# Editing an antibody against a histidine kinase

The starting design is an antibody Fv that sits against a mostly helical patch on a histidine kinase from Bacillota.

Target sequence, possibly a single domain: MTEDELLENASKLTSITNQLKLISRLIENVEYARLSGDEPTVFYQINSGLLGIINEGLVDIQEVIKGVSDEICPD

Starting design: VH: QVQLPESGPRLVKPSETLSLTCSVSGESISKAKFIWTWIRQHPGKGLEWIGNIFAGGFTNYSPSLKTRLTISIDTSKNQFYLRLNSATAADTAVYYCARITLSIIEGFLLMLGMDVWGQGTTVTVSS VL: DIVMTQSPLSLPVTPGEPASISCRSSQSVQLIEDINPLDWYLQKPGQSPQLLIYLASNRASGVPDRFSGSGSGTYFTLKISRVEAEDVGVYYCMQDLMLPPTFGQGTKVEIK

Backbone model:
Amino acid sequence: MTEDELLENASKLTSITNQLKLISRLIENVEYARLSGDEPTVFYQINSGLLGIINEGLVDIQEVIKGVSDEICPD
Amino acid sequence: QVQLPESGPRLVKPSETLSLTCSVSGESISKAKFIWTWIRQHPGKGLEWIGNIFAGGFTNYSPSLKTRLTISIDTSKNQFYLRLNSATAADTAVYYCARITLSIIEGFLLMLGMDVWGQGTTVTVSS
Amino acid sequence: DIVMTQSPLSLPVTPGEPASISCRSSQSVQLIEDINPLDWYLQKPGQSPQLLIYLASNRASGVPDRFSGSGSGTYFTLKISRVEAEDVGVYYCMQDLMLPPTFGQGTKVEIK
């Protein structure tokens, strides 16, 4: 694996970390609203499609991880 | 440039089904960051929300129309649809499709309004 | 359902003068602190509605800075600092906090 390929894969993994932090914050905020009895905020998040956004983000992360794994160990 | 033309029959007989198509161009309907919406406007009146649909097929319906209403999506055709059963004269209106864009701001998923609208299609329900 | 009430329903204006439209909700449309899912739309004669303001105070892309939105909770205001001839049409507020989303009845702005 070339130095350029190694740096590119490291950048992809760093981007994944940032995406996971964002997803975690979305989950923390809605859970905090639920525990605080803030039903309007919980309903707004669910009705805006929060779970779909999280799932799409996780699927995107899985695809990037698979791509990096395949490049590091092609078989 | 995103466009949302509406299409379908302009005249519907009472008791029949009102069926409309919104064809999305310039953007993929399958992205989770968009909500696809139907709005109508009766002659000389204001705007009324009908319902919405997400790429995954989840829907929300106006309580007043819920029992007659089906909204569906076909991501392979980049289209979403409105079916309103048992049409009456009260369903005569201009029908619009619209897009809502979602954004994450301060750790919350927020709706940024209906930022793209179709041109509207007039449907008349009469015998 | 949250009822949205606009005032005035008809607003004749002289070009170059300011205009103000109010929107009152039957219950709070505030999500958190300064975030209110309250939008403003303009429907010009013969056209589809167009988004002017989202989340109470944010101008949509391409909207002139003479348009401004403010308010929170149950009372919201759209202001046009200097009305132009192209601003005529019907203005609607809409709450999108709770299902179903609901519109005000509209304010017709016209040149007198």

Every structure and every effect on binding here is a computational prediction, not a measurement. Residues are numbered sequentially along each chain.

CDR-H3 supplies much of the interface. Heavy-chain I104 rests on target L22 and L26, heavy-chain F108 on target N29, T41 and Q45, and heavy-chain L109 on target S48, L50 and I53. Backbone hydrogen bonds tie the loop to target N29, Y44 and Q45. Alongside, light-chain L31, P37 and L97 gather around target Y44.

Each candidate is compared with the reference, the best design so far.

## Heavy-chain F54->Y/E106->T

The binder is altered by heavy-chain F54->Y/E106->T, and its predicted grip loosens. In CDR-H2, phenylalanine lies against target S48 and G49. Tyrosine shifts that packing to N47 and G49 and hydrogen-bonds to the N47 backbone. In CDR-H3, threonine gives up glutamate's faint contact with target R25. These small changes do not clearly explain the loss.

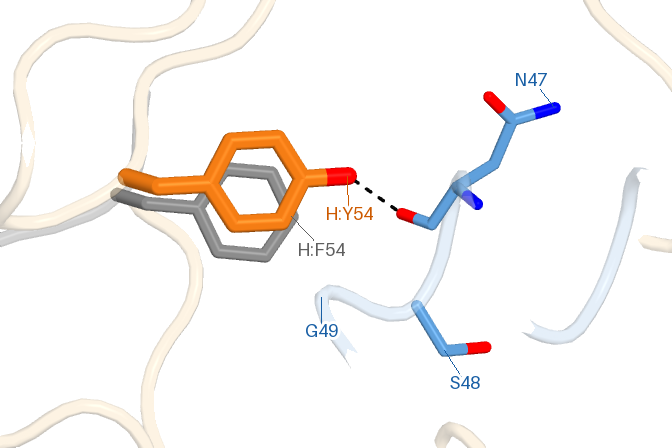
Heavy-chain F54->Y beside target N47, S48 and G49, with the old side chain gray, the new one orange and target residues blue. Here and below, any dashes link polar atoms that lie close in one sampled model; the text follows the consensus of the predictions, so the two can differ.

## Heavy-chain F54->D/E106->V

With heavy-chain F54->D/E106->V, predicted affinity stays about level, and the reference stands. Aspartate only grazes target G49, and valine only grazes target N29. Heavy-chain I35 now meets target S48, perhaps compensating for the missing ring, which appears dispensable.

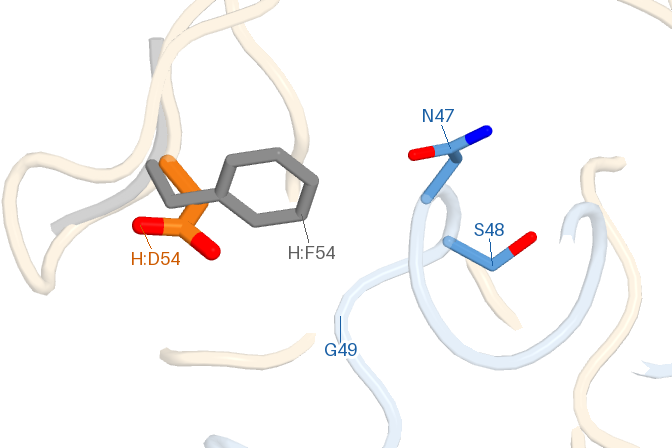
Heavy-chain F54->D beside target N47, S48 and G49.

## Heavy-chain F108->N and light-chain L31->G/L99->I

For heavy-chain F108->N with light-chain L31->G/L99->I, the computed result is a loss of binding. Asparagine keeps only faint contacts where the ring covered target N29, T41 and Q45. Glycine in CDR-L1 surrenders the packing against target T41 and Y44 and a backbone hydrogen bond, while isoleucine still meets target N47. Removing two large hydrophobic side chains probably costs more than new contacts from their neighbours repay.

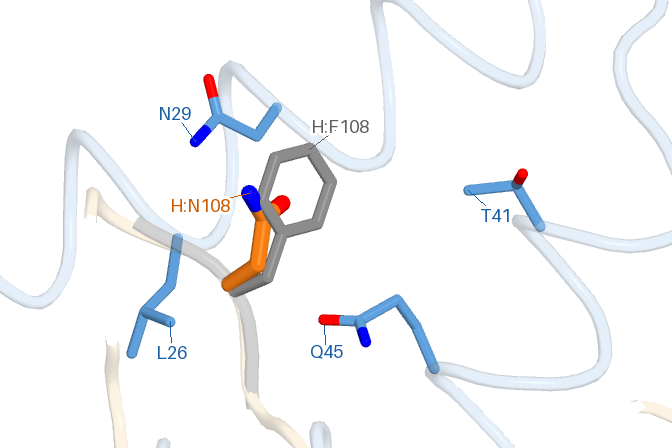
Heavy-chain F108->N among target L26, N29, T41 and Q45.

## Heavy-chain K31->N/G107->K

Heavy-chain K31->N/G107->K greatly loosens the modelled grip. In the reference, heavy-chain K31 brushes target E56, and heavy-chain G107 makes a backbone hydrogen bond to target N29. The candidate cannot be placed reliably, so its contacts are unknown. A lysine near positively charged target R25 may be unwelcome, but that is conjecture.

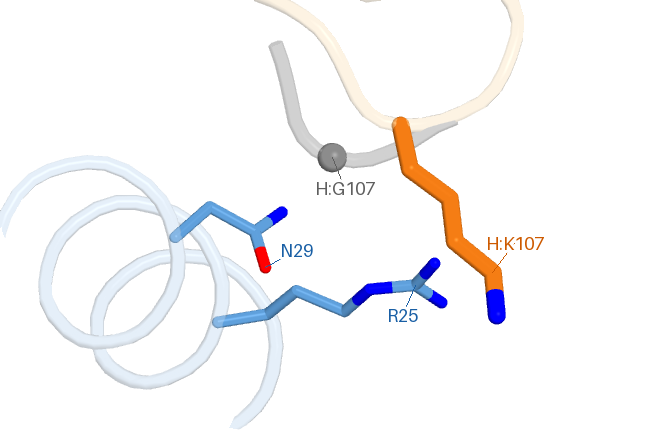
Heavy-chain G107->K near target R25 and N29, with the candidate laid onto the reference pose.

## Heavy-chain G56->L and light-chain L97->F

With heavy-chain G56->L and light-chain L97->F, predicted affinity improves, and both edits enter the reference. The CDR-L3 leucine touched target Y44, whereas phenylalanine spans Y44 and P40. Aromatic rings pack well against both tyrosine and proline. Heavy-chain position 56 has no steady contact before or after, so the ring is the likelier contributor, though it is not tested alone.

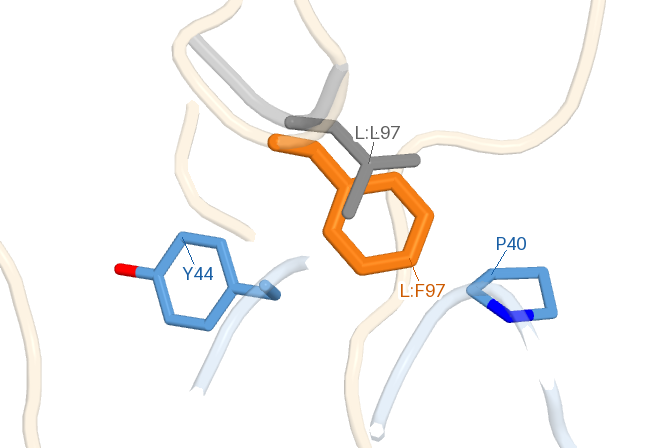
Light-chain L97->F beside target P40 and Y44.

## Heavy-chain I35->V/N60->L/L109->D

Computed binding for heavy-chain I35->V/N60->L/L109->D falls far below the reference. The pose shifts, and aspartate ends up skimming target L22 and R25, away from leucine's seat on target S48, L50 and I53. Burying a charge in that largely hydrophobic spot is probably too costly. The other two edits lose only faint contacts, with target S48 and N47.

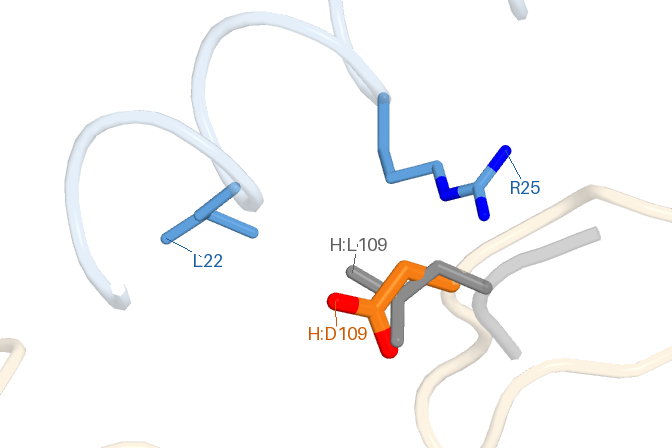
Heavy-chain L109->D near target L22 and R25, with the old binder laid onto the new pose.

## Heavy-chain F54->Q and light-chain P101->A

The binder takes on heavy-chain F54->Q and light-chain P101->A, and its predicted grip tightens. Both carry forward. Glutamine trades ring packing for a hydrogen bond to the backbone of target S48, and a flexible amide plausibly suits this exposed stretch of main chain. The gain comes although heavy-chain A32 lets go of target E56. Light-chain position 101 has no steady contact either way, but could act indirectly.

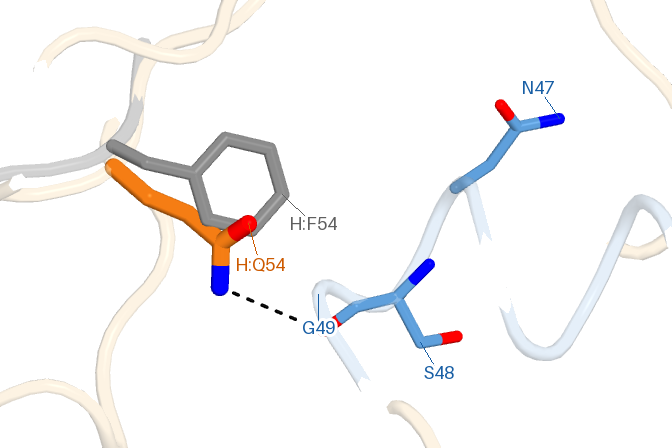
Heavy-chain F54->Q beside target N47, S48 and G49.

## Heavy-chain L56->V/F108->R

With heavy-chain L56->V/F108->R, expected affinity diminishes. Arginine keeps the ring's contact with target N29 but not Q45, and valine loses a glancing touch on target G52. A flexible, charged chain may cover this surface less well than a flat ring.

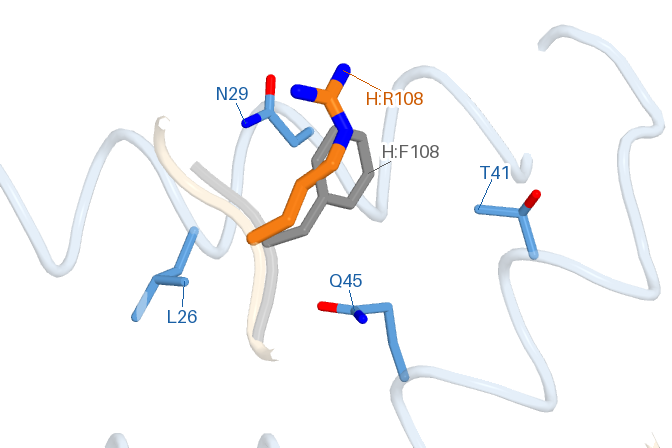
Heavy-chain F108->R among target L26, N29, T41 and Q45.

## Heavy-chain G107->E/L109->S

For heavy-chain G107->E/L109->S, the modelled result is a loss of binding. Glutamate adds a salt bridge to target R25, and serine adds hydrogen bonds to target S48. Yet of leucine's packing against target S48, G49, L50 and I53, only the L50 contact survives. Polar groups must shed water to pair up, so the new bonds may not repay the lost hydrophobic burial.

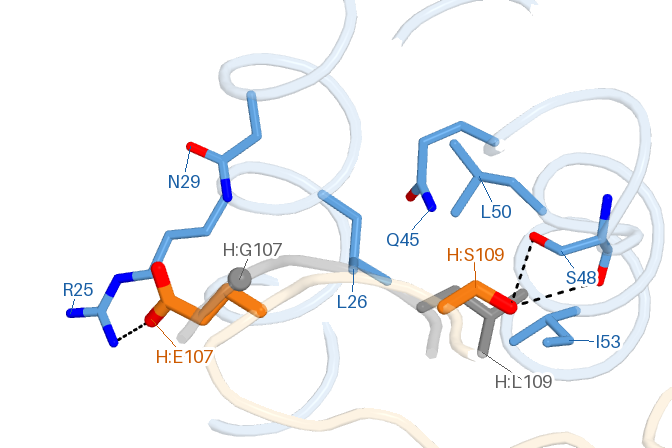
Heavy-chain G107->E/L109->S with target R25, N29, S48, L50 and I53.

## Light-chain L31->V/F97->Y

Light-chain L31->V/F97->Y leaves the predicted grip about as it was, and neither edit is kept. Tyrosine preserves the ring's packing and adds hydrogen bonds to target T41. The shorter valine holds target Y44 but no longer reaches T41. The two effects may cancel.

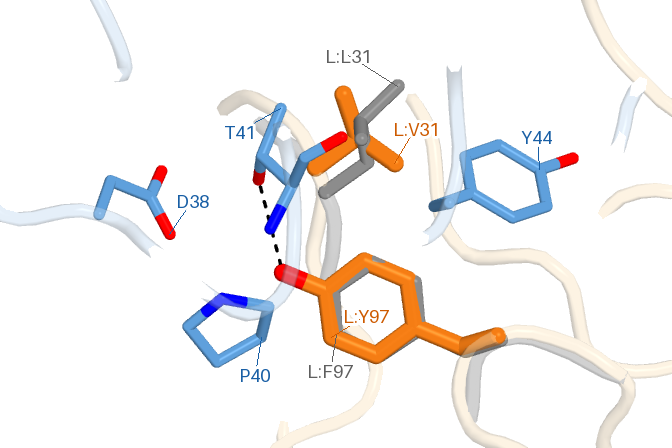
Light-chain L31->V/F97->Y around target D38, P40, T41 and Y44.

## Heavy-chain F108->L/L109->K

With heavy-chain F108->L/L109->K, predicted affinity drops sharply. The pose shifts, putting the new leucine against target R25, E28 and N29. Lysine abandons the hydrophobic seat for hydrogen bonds to target N29 and T41, and light-chain F97 comes off target T41 and Y44. Together with the aspartate candidate, this suggests that heavy-chain position 109 tolerates neither charge.

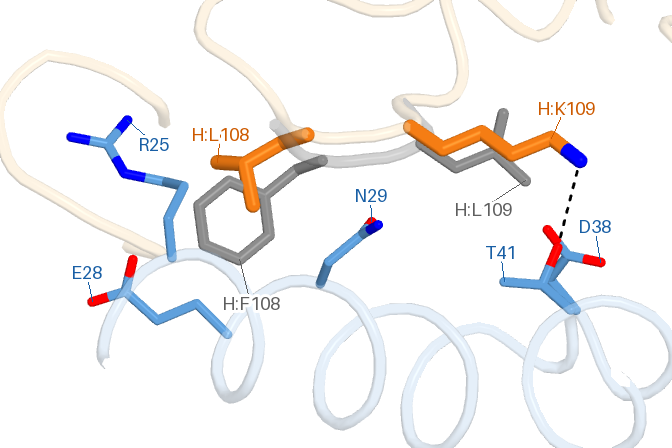
Heavy-chain F108->L/L109->K near target R25, E28, N29 and T41, with the old binder laid onto the new pose.

## Heavy-chain M111->P and light-chain L31->F

For heavy-chain M111->P with light-chain L31->F, computed binding shows a large loss. Proline still lies against target Y44 and S48, but methionine's backbone hydrogen bond to Y44 disappears. Proline lacks an amide hydrogen and restricts the backbone, which may disturb CDR-H3. Phenylalanine meets target T41 and Y44 as leucine did, although its bulk could also contribute.

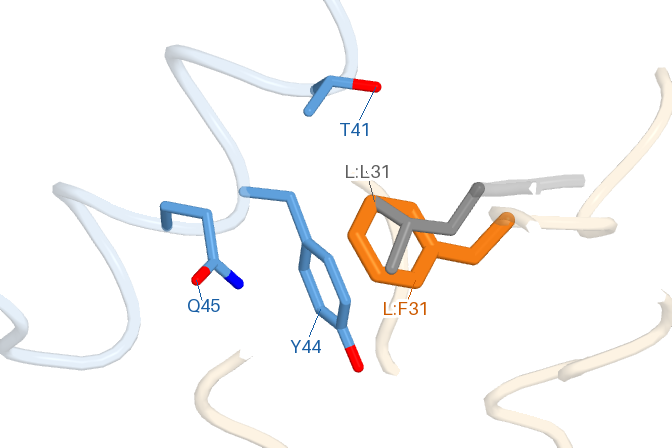
Light-chain L31->F beside target T41, Y44 and Q45.

## Heavy-chain L102->Q/F108->V

The binder is altered by heavy-chain L102->Q/F108->V, and its modelled grip becomes far looser. Glutamine swaps packing against target S48 for a hydrogen bond to its backbone. Valine scarcely reaches target N29 and Q45, where the ring sat. Light-chain F97 also loses target T41 and Y44, so the disturbance seems to spread beyond the edited loop.

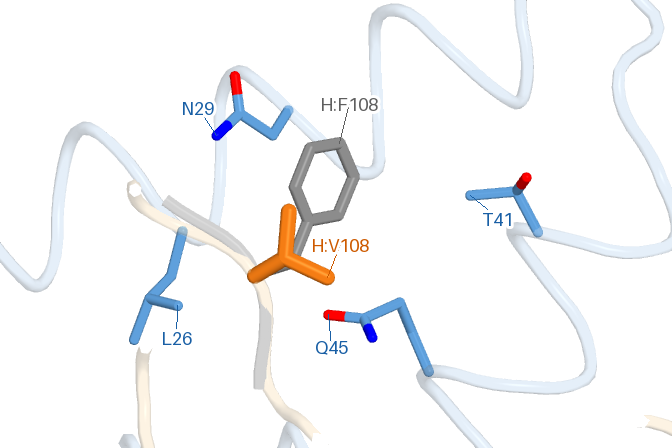
Heavy-chain F108->V among target L26, N29, T41 and Q45.

## Heavy-chain L102->N/L109->V/L110->I

With heavy-chain L102->N/L109->V/L110->I, predicted affinity improves, and all three edits join the reference. Asparagine replaces packing against target S48 with a hydrogen bond to its backbone, and reaches target I53. Valine keeps target S48, L50 and I53, adds L26, and makes backbone hydrogen bonds to S48 as well as Q45. Isoleucine eases off target Y44. The loop seems to gain polar bonds while staying hydrophobic at its centre, though no single edit can take the credit.

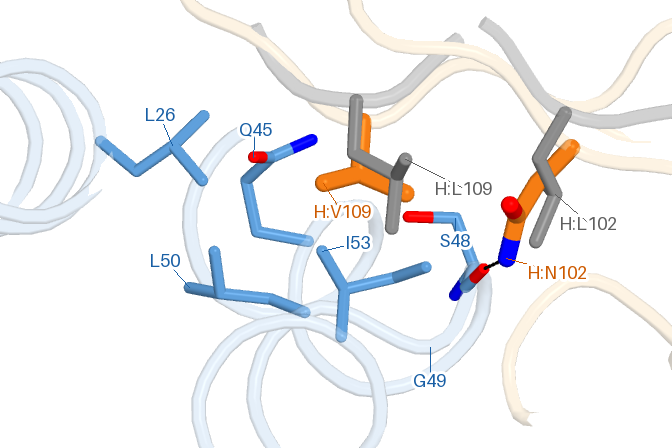
Heavy-chain L102->N/L109->V with target L26, Q45, S48, L50 and I53.

## Heavy-chain I35->T/N102->L/F108->Q

For heavy-chain I35->T/N102->L/F108->Q, the predicted result is weaker binding. Threonine only brushes target S48, where isoleucine packed, and the restored leucine cannot make asparagine's hydrogen bond. Glutamine holds target Q45 but loses N29 and T41. Each edit gives something up, so the cost may be shared.

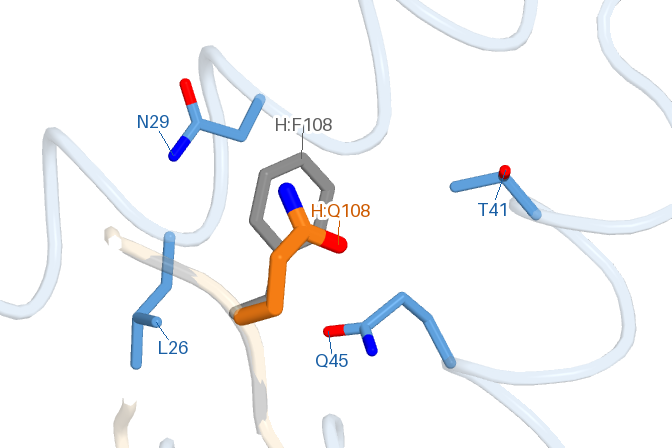
Heavy-chain F108->Q among target L26, N29, T41 and Q45.

## The final design

The best design combines heavy-chain F54->Q/G56->L/L102->N/L109->V/L110->I with light-chain L97->F/P101->A. Its interface is modelled with confidence, and it is predicted to bind far better than the start.

Final sequence: VH: QVQLPESGPRLVKPSETLSLTCSVSGESISKAKFIWTWIRQHPGKGLEWIGNIQALGFTNYSPSLKTRLTISIDTSKNQFYLRLNSATAADTAVYYCARITNSIIEGFVIMLGMDVWGQGTTVTVSS VL: DIVMTQSPLSLPVTPGEPASISCRSSQSVQLIEDINPLDWYLQKPGQSPQLLIYLASNRASGVPDRFSGSGSGTYFTLKISRVEAEDVGVYYCMQDFMLPATFGQGTKVEIK

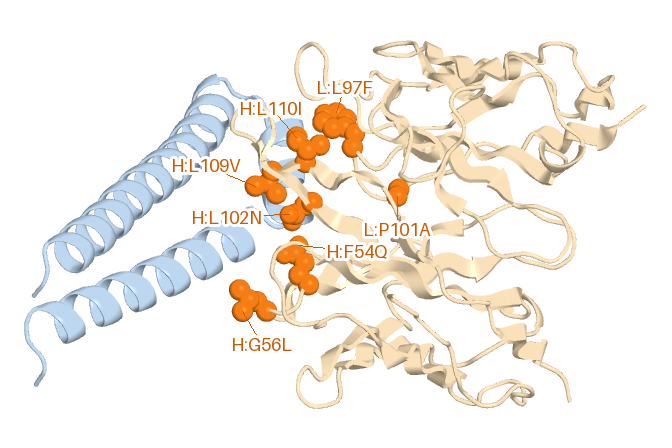
The final complex, with the target pale blue, the binder pale orange and side chains that differ from the start as orange spheres.

## What this target wants

The predictions favor a hydrophobic CDR-H3 core held by backbone hydrogen bonds. Heavy-chain position 109 suits valine or leucine against target L50 and I53, while heavy-chain I104 covers target L22 and L26. Heavy-chain F108 is best kept: every candidate replacing it fares worse, though always with other edits present. At light-chain position 97, they favor an aromatic ring against target P40 and Y44, supported by an aliphatic side chain at light-chain position 31.

Around that core, the favored design uses neutral amides, heavy-chain Q54 and N102, to bond with the target backbone from I46 to S48.

The predictions argue against charge at heavy-chain position 109 and, less certainly, against lysine at heavy-chain 107 or proline at heavy-chain 111. They also discourage buying extra hydrogen bonds or a salt bridge at the expense of the core's hydrophobic packing.